Designing a minibinder against a cupin domain

A tyrosine on one of the target's strands marks this site, lying where the binder's first helix and its aromatic loop both meet the surface. The target is a cupin domain-containing protein from Alphaproteobacteria, and the binder is an 86-residue helical minibinder.

Target sequence: MRAPVVHIHDLPTDHVGPKGSDTFGATLAEVGEALGTKNIGAMYVQVDPGKRAFPFHNHLANDEMFIILEGTGTYRFGEHTFDIKAGDICHAPKGGKDTAHQIINTGQTTLRYLGVSTLQDPEVVEYPDSDKFSVLGIHPGEDYHTRYFGHIGRRSDVYDYWDGEDQ

Starting binder: SDRRRRLLELVEEFRDRYERAQGHPSERFERDIEELRRDAREAGDEEELREAIEDLMQIIQRYGGYFFHFPFRRLYRELRELRRER

Predicted starting complex, target first:
């Protein structure tokens, strides 16, 4: 049995964000993976002033919750924005673009939060700011190391359903 | 070196798994992979090799997107370990 307790400072971290970006950048630590959780995803996120970790996005299959641990910022949710600070808890239910969300460090100090989620497969994510989507699904009986389907696309890439189907 | 050889193996593993998931890697993806292969082969010291390792980590984020942690978690762990070695 894996130990049911970890400390954030004992977890390996990764930087995310494109090189040189003034707007995207964060340090992530995989909490759920470290604990071996099956139905709850959990990730620690640390964001410097002026930055955000992820594009504005919504999930079709999974609910999310964000616990603000330290600092201040802005929570975009649908067409609304909310000021957030340590102790606030944010929700992002699965849904369309009216549930799209993004946490931005609009403050002057480091913003630290814990993101938790359900872990339903397959998943579709939409990105309203850029008209993109992504999908991820494990083929039945497989895992991510053997066979999965993954794609990032633009919604404007459209094909005739019958294209390429004639023999 | 062993580290260079391992990095090149991880590049090929990522490309192969990405192709399996996507089916048809773009020309941009293939150029990014080829550039990384060249940088890994030509790295002349520890710092240049570390930079090539980090470049693969960036490429995984770029093409894996929000989901890169799920399919590429083990690969990322190996890259972190490889980056620490001398």
């Amino acid at each position: 049995m894996r130990a049911p307790v970890v400390h954030i400072h004992d977890l390996p971290t990764d930087h995310v964000g494109p090189k040189g970006s003034d707007t995207f950048g964060a340090t992530l630590a995989e909490v759920g993976e470290a604990l071996g959780t099956k139905n709850i995803g959990a990730m620690y996120v640390q964001v410097d002033p002026g930055k955000r970790a992820f594009p504005f996005h919504n999930h079709l299959a999974n609910d999310e919750m964000f616990i603000i641990l330290e600092g201040t910022g802005t929570y975009r949710f649908g067409e609304h924005t909310f000021d957030i600070k340590a102790g606030d808890i944010c929700h992002a239910p699965k849904g369309g673009k009216d549930t799209a969300h993004q946490i931005i460090n609009t403050g002057q100090t480091t913003l630290r939060y814990l993101g938790v989620s359900t872990l339903q497969d397959p998943e579709v994510v939409e990105y309203p700011d850029s008209d993109k989507f992504s999908v991820l699904g494990i083929h039945p009986g497989e895992d991510y190391h053997t066979r999965y389907f993954g794609h990032i696309g633009r919604r404007s890439d459209v094909y005739d359903y019958w294209d390429g189907e004639d023999q | 070196s062993d580290r260079r050889r391992r990095l090149l193996e991880l590049v090929e593993e990522f490309r192969d798994r990405y192709e399996r998931a996507q089916g048809h890697p773009s020309e941009r993806f293939e150029r990014d992979i080829e550039e990384l292969r060249r940088d890994a082969r030509e790295a002349g010291d520890e710092e240049e090799l570390r930079e090539a390792i980090e470049d693969l980590m960036q490429i995984i984020q770029r093409y894996g997107g929000y989901f890169f942690h799920f399919p590429f978690r083990r690969l990322y762990r190996e890259l972190r370990e490889l980056r620490r070695e001398r």

All structures and binding effects here are computed, and only experiments could confirm them. Each trial mutates the parent, meaning the best design so far, and is compared with it.

1. Binder Arg20, in helix 1, only grazes target Thr146 and Tyr148. If we introduce R20A, does predicted binding go down? Result: No, it holds steady, and the parent stays. Ala20 still brushes Tyr148, while binder Tyr66 loses contact with target Phe54. The long arginine side chain seems to contribute little.

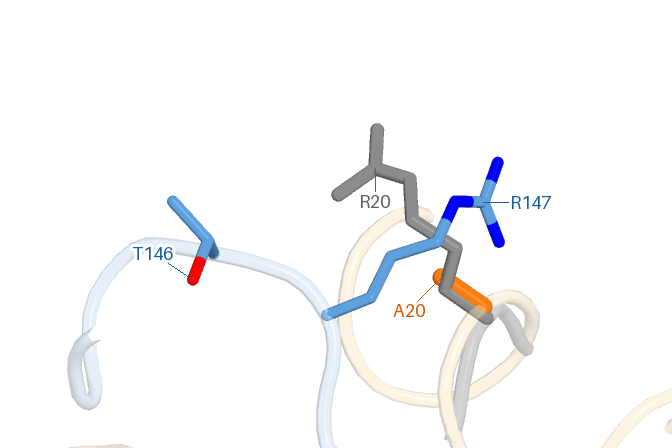
R20A near target Thr146 and Arg147, with the old side chain gray, the new one orange and target residues blue. Only one of the repeated predictions is pictured each time, with dashes for its possible hydrogen bonds; some don't hold up in repeat predictions, and the text doesn't count them.

2. Binder Tyr66, in the loop, rests against target Phe54, His57 and His59 and hydrogen-bonds to Glu64. Is Y66M predicted to bind better than the parent, worse or the same? Result: Better, so it becomes the parent. Met66 keeps only the contacts with Phe54 and His57. A flexible, nonpolar side chain may fit against these rings more comfortably than a rigid phenol, though the contacts alone do not explain the gain.

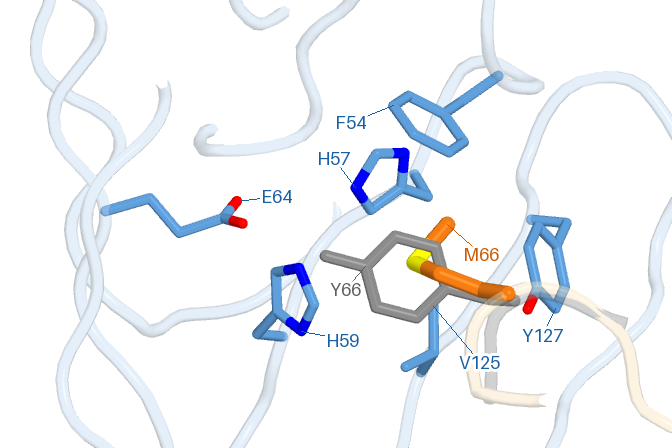
Y66M among target Phe54, His57, His59 and Glu64.

3. Binder Tyr63 (helix 3) and Phe72 (loop) skim target Ile152 and Tyr148 respectively, while binder Arg80 (helix 4) forms a salt bridge with target Asp14. Would Y63L+F72L+R80Y be worth keeping? Result: No, predicted binding declines. Tyr80 lies along target Thr13, Asp14 and His15, Leu72 has no lasting contact, and the binder shifts. Losing the charge pair may matter, but the mutations' effects cannot be separated.

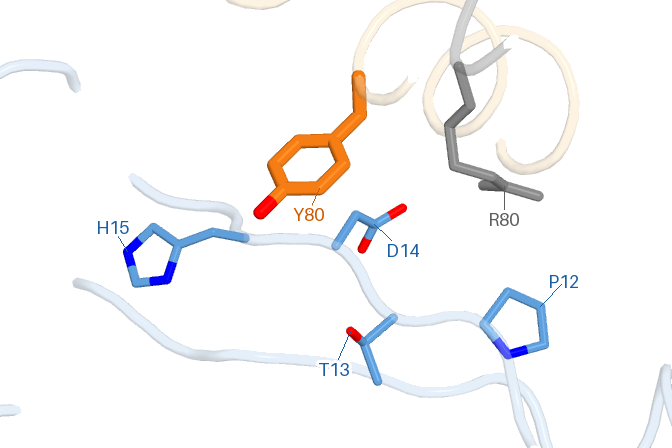
R80Y beside target Pro12, Thr13, Asp14 and His15.

4. Binder Phe67, in the loop, sits on target strand residues Glu123, Val125 and Leu136. Would F67E be expected to bind less well than the parent? Result: Yes, less well. Glu67 hydrogen-bonds to target Tyr127, but the old packing disappears and the binder moves. A carboxylate probably suits this partly nonpolar patch poorly, especially with acidic Glu123 nearby.

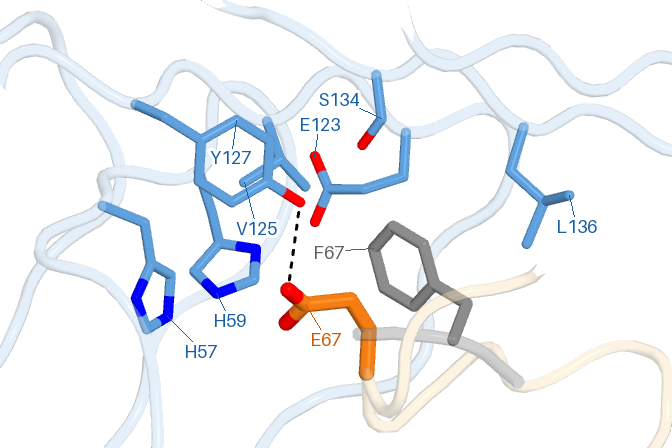
F67E with target Glu123, Val125, Tyr127 and Leu136.

5. Binder Gln22 (helix 1) hydrogen-bonds to target His151, while binder loop residues Phe68 and His69 touch target Val16 and Glu30 respectively. Does predicted binding fall with Q22N+F68S+H69Y? Result: Yes, it drops. Asn22 bonds to the His151 backbone and Tyr69 reaches target Asp14, Glu30 and Met43, but Ser68 makes no stable contact. Uncovering nonpolar Val16 is one possible cost, though no mutation is tested alone.

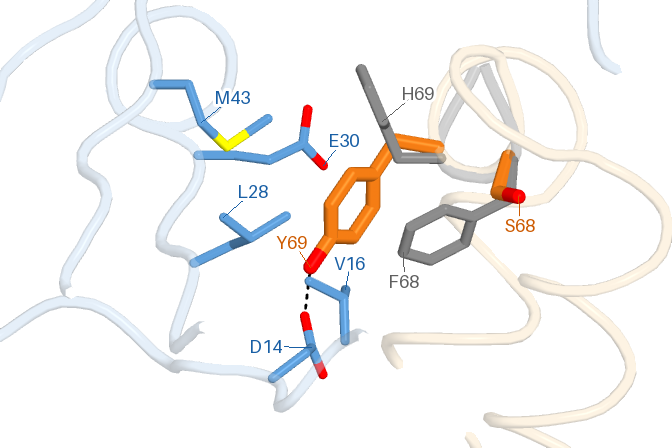
H69Y and F68S near target Asp14, Val16, Glu30 and Met43.

6. Binder Gly65, in the loop, makes only glancing contact with target Ile152. Is G65L better, worse or the same for predicted binding? Result: Worse. Leu65 presses against target Gly150 and Ile152, but binder Met66 leaves target Phe54 and His57, and binder Gln22 loses its hydrogen bond to target His151. Glycine's small size or backbone freedom may be what lets the neighboring methionine settle.

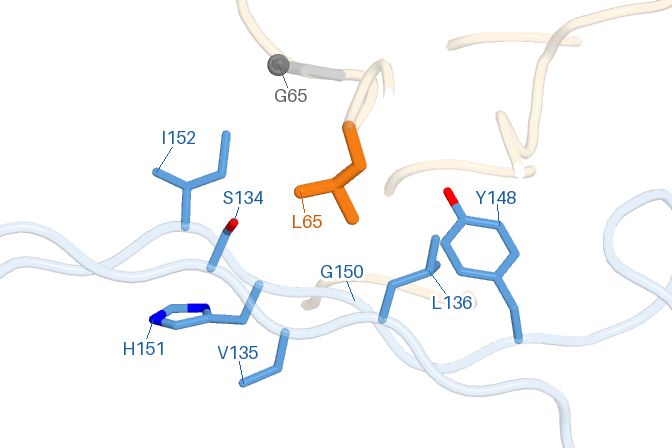
G65L near target Tyr148, Gly150, His151 and Ile152.

7. Binder Gln22 both leans on target His151 and hydrogen-bonds to it. Would Q22F be worth adopting? Result: Not especially; predicted binding barely changes, and the parent stays. Phe22 covers target Gly150 and His151 without the hydrogen bond. Broader packing apparently makes up for the lost polar interaction.

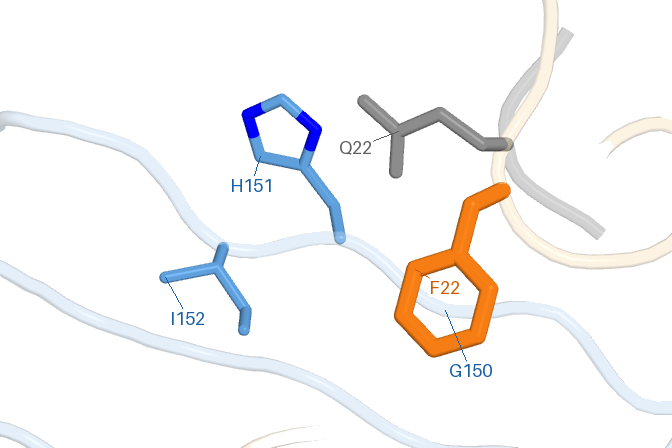
Q22F beside target Gly150, His151 and Ile152.

8. Binder Pro71, in the loop, nestles against target Tyr144 and Tyr148. Would P71L be predicted to bind less well than the parent? Result: No, about as well, and proline stays. Leu71 keeps both tyrosines and adds target Leu136, while binder Met66 slips off target Phe54. This aromatic surface seems to accept either nonpolar side chain.

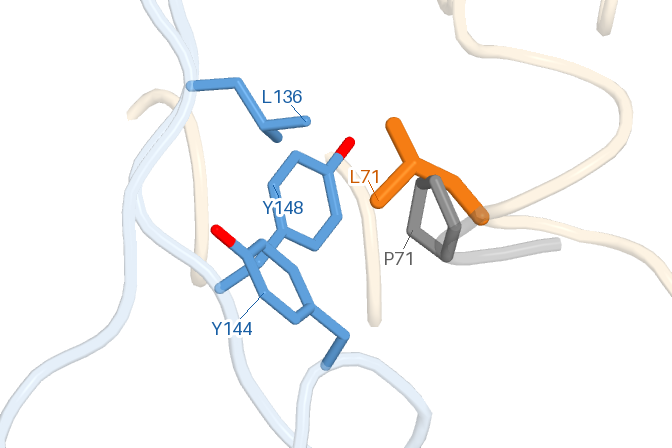
P71L with target Leu136, Tyr144 and Tyr148.

9. Binder Arg62, in helix 3, scarcely reaches target Ile152. If we introduce R62P, does predicted binding go down? Result: Yes, it drops sharply. Pro62 has no lasting target contact, the binder shifts, and hydrogen bonds from binder Gln22 to target His151 and binder Gln58 to target Gly17 disappear. Proline lacks the backbone NH that a helix needs, so it probably distorts the segment leading into the loop.

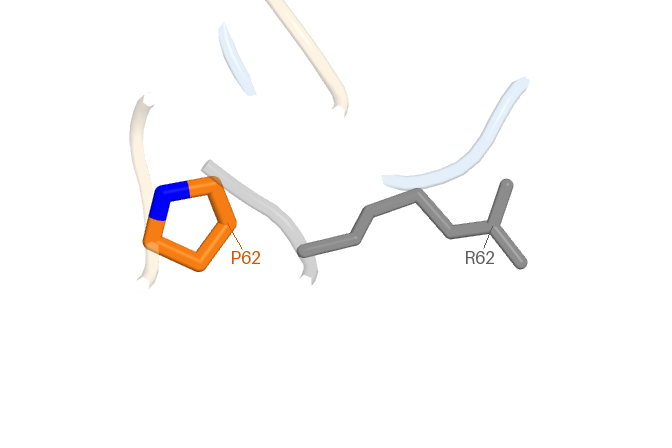
R62P, with the old binder laid onto the new pose and no target residue close enough to draw.

10. Binder Arg20 and Phe72 lightly touch target Tyr148, and binder Tyr76 (helix 4) rests on target Asp14. Is R20E+F72H+Y76I predicted to bind better, worse or the same? Result: Far worse. Glu20 forms a salt bridge with target Arg147 and His72 hydrogen-bonds to Tyr148, but Ile76 hardly reaches Asp14. The binder shifts, and its loop loses packing with target His57, Val16 and Glu30. Those losses may outweigh the new polar contacts, though the responsible mutation is unclear.

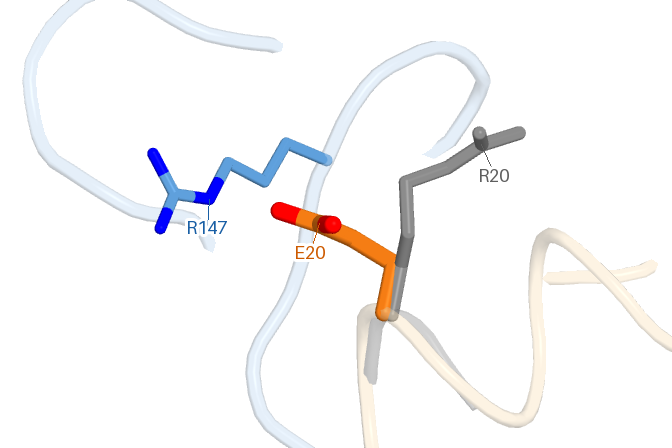
R20E beside target Arg147.

11. Binder Arg17 (helix 1) and Gln58 (helix 3) hydrogen-bond to the target backbone at Tyr144 and Gly17 respectively; binder Arg77 (helix 4) has no stable contact in this parent. Would R17Y+Q58N+R77K be worth keeping? Result: No, computed binding declines. Tyr17 bonds instead to the backbone of target His145, Lys77 stays unengaged, and Asn58 merely grazes target Lys19. Asparagine may be too short to reach Gly17, although its effect is not isolated.

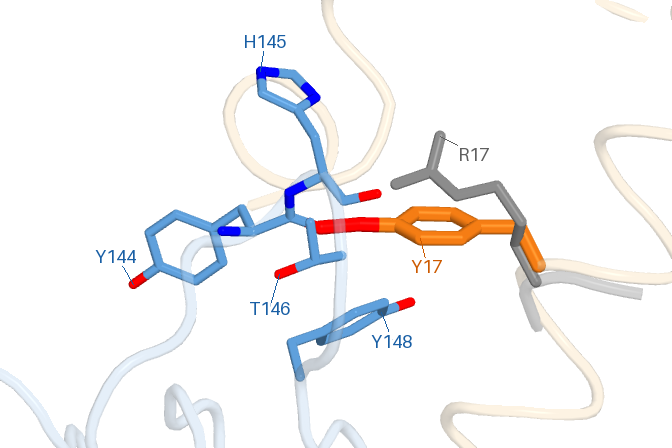
R17Y near target Tyr144, His145, Thr146 and Tyr148.

12. Binder His69 lies against target Glu30. Would H69K be expected to bind less well than the parent? Result: No, about as well, so histidine stays. Lys69 keeps that contact and adds a salt bridge to target Asp14, while binder Met66 loses target Phe54. The cost of stripping water from the charges may cancel the benefit of pairing them.

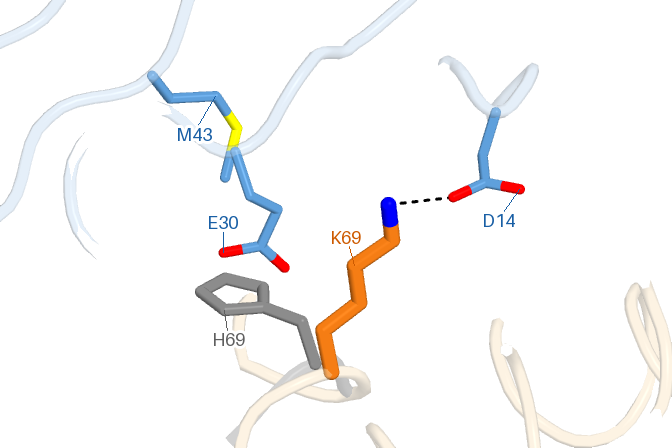
H69K with target Asp14, Glu30 and Met43.

13. Binder Arg20 and Tyr63 brush target Tyr148 and Ile152 respectively, and binder Tyr76 covers target Asp14. Does predicted binding fall with R20T+Y63L+Y76R? Result: Yes, it drops. Thr20 and Leu63 remain marginal, while Arg76 forms salt bridges with target Asp14 and Glu30. A ring may serve position 76 better than a charge, but the other mutations could also be responsible.

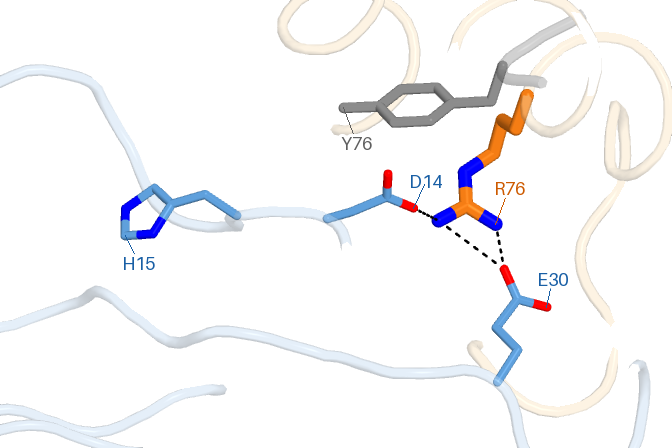
Y76R near target Asp14, His15 and Glu30.

14. Binder Ala21 (helix 1) touches target Tyr148 and shares a backbone hydrogen bond with Gly150. Binder Gln58 engages target Gly17 and Lys19, and binder Phe67 covers target Glu123, Val125 and Leu136. Is A21L+Q58M+F67N better, worse or the same for predicted binding? Result: Far worse. Leu21 meets target Tyr148 and Phe149 without the backbone bond, Met58 touches Gly17 without hydrogen bonding, and Asn67 retains only Leu136. Losing the phenyl ring plausibly hurts, as in trial 4, but all three mutations may contribute.

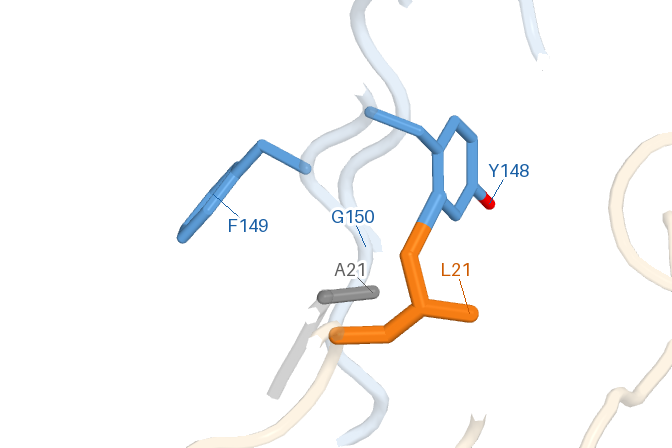
A21L beside target Tyr148, Phe149 and Gly150.

15. Binder Gln22 still packs against and hydrogen-bonds to target His151. Would Q22K be worth adopting? Result: No, predicted binding declines. Lys22 only skims target Gly150 and His151, and binder Ala21 loses its backbone bond to Gly150. Since phenylalanine is tolerated here, close packing seems to matter more than a side-chain hydrogen bond.

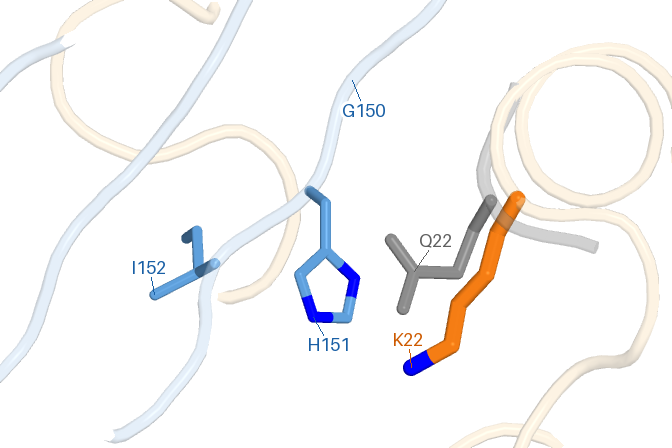
Q22K near target Gly150, His151 and Ile152.

16. Binder Arg73, in helix 4, forms salt bridges with target Glu30 and Glu33. Would R73Q be predicted to bind less well than the parent? Result: Yes, less well. Gln73 keeps only packing against Glu33, although binder His69 gains a hydrogen bond to Glu30. A neutral amide probably cannot replace the positive charge facing this acidic patch.

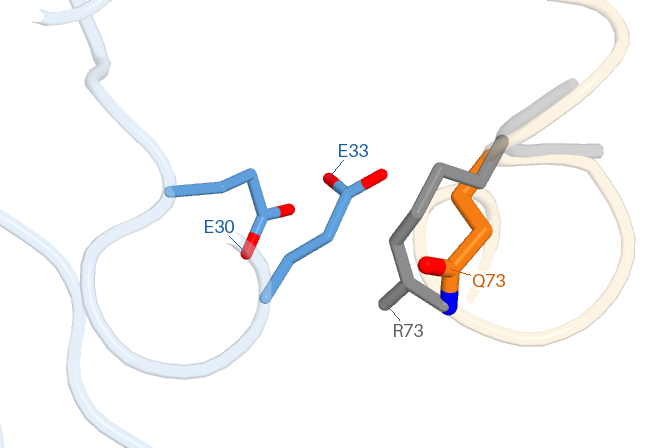
R73Q with target Glu30 and Glu33.

17. Binder Ala21 contacts target Tyr148 and Gly150, binder Gln22 bonds to target His151, and binder Tyr76 rests on target Asp14. If we introduce A21G+Q22F+Y76W, does predicted binding go down? Result: No, it goes up, and this becomes the parent. Gly21 keeps the backbone bond to Gly150, Phe22 spreads over Tyr148, Gly150 and His151, and Trp76 both covers Asp14 and hydrogen-bonds to it. Binder Arg17 and Gln58 also gain contacts. Q22F alone changes little, so the gain presumably needs one or both of its partners: glycine may let helix 1 settle closer, and tryptophan offers a broad ring with an NH donor.

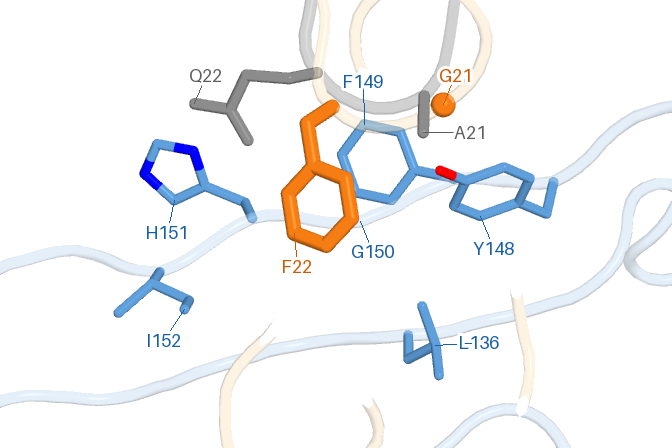
Q22F and A21G near target Tyr148, Phe149, Gly150 and His151.

The best design overall carries A21G+Q22F+Y66M+Y76W, from trials 2 and 17. It is predicted to bind far better than the starting binder, and its interface is modelled with confidence.

Final binder: SDRRRRLLELVEEFRDRYERGFGHPSERFERDIEELRRDAREAGDEEELREAIEDLMQIIQRYGGMFFHFPFRRLWRELRELRRER

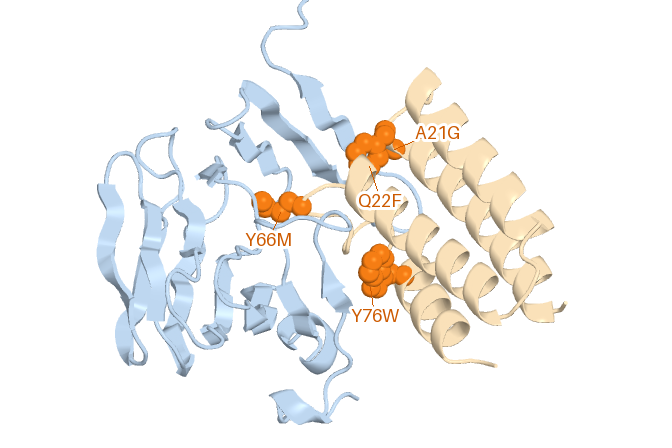
The whole final complex, with the target pale blue, the binder pale orange and side chains that differ from the start as orange spheres.

For this target, the predictions favor a largely nonpolar binder loop. Methionine is preferred to tyrosine at position 66, against target Phe54 and His57, and phenylalanine suits position 67, over target Val125 and Leu136. Binder Phe68 covers target Val16, while binder Phe70 and either proline or leucine at 71 meet the surface around target Tyr144.

Around the loop, the favored design pairs glycine at binder position 21 with phenylalanine at 22, close against the target strand from Tyr148 to His151. It keeps binder Arg17 and Gln58 hydrogen-bonded to the target backbone. Facing the target's acidic residues, it has a positive charge at binder position 73 for Glu30, and tryptophan at 76 with arginine at 80 for Asp14. The preferences at 17, 21, 58, 68, 76 and 80 rest only on combined mutations, and position 70 is untested.

The predictions disfavor proline at binder position 62, leucine's bulk at 65, an acid at 67, lysine at 22 and loss of the charge at 73. An added salt bridge does not by itself promise better predicted binding, so preserving helix shape and loop packing appears to come first.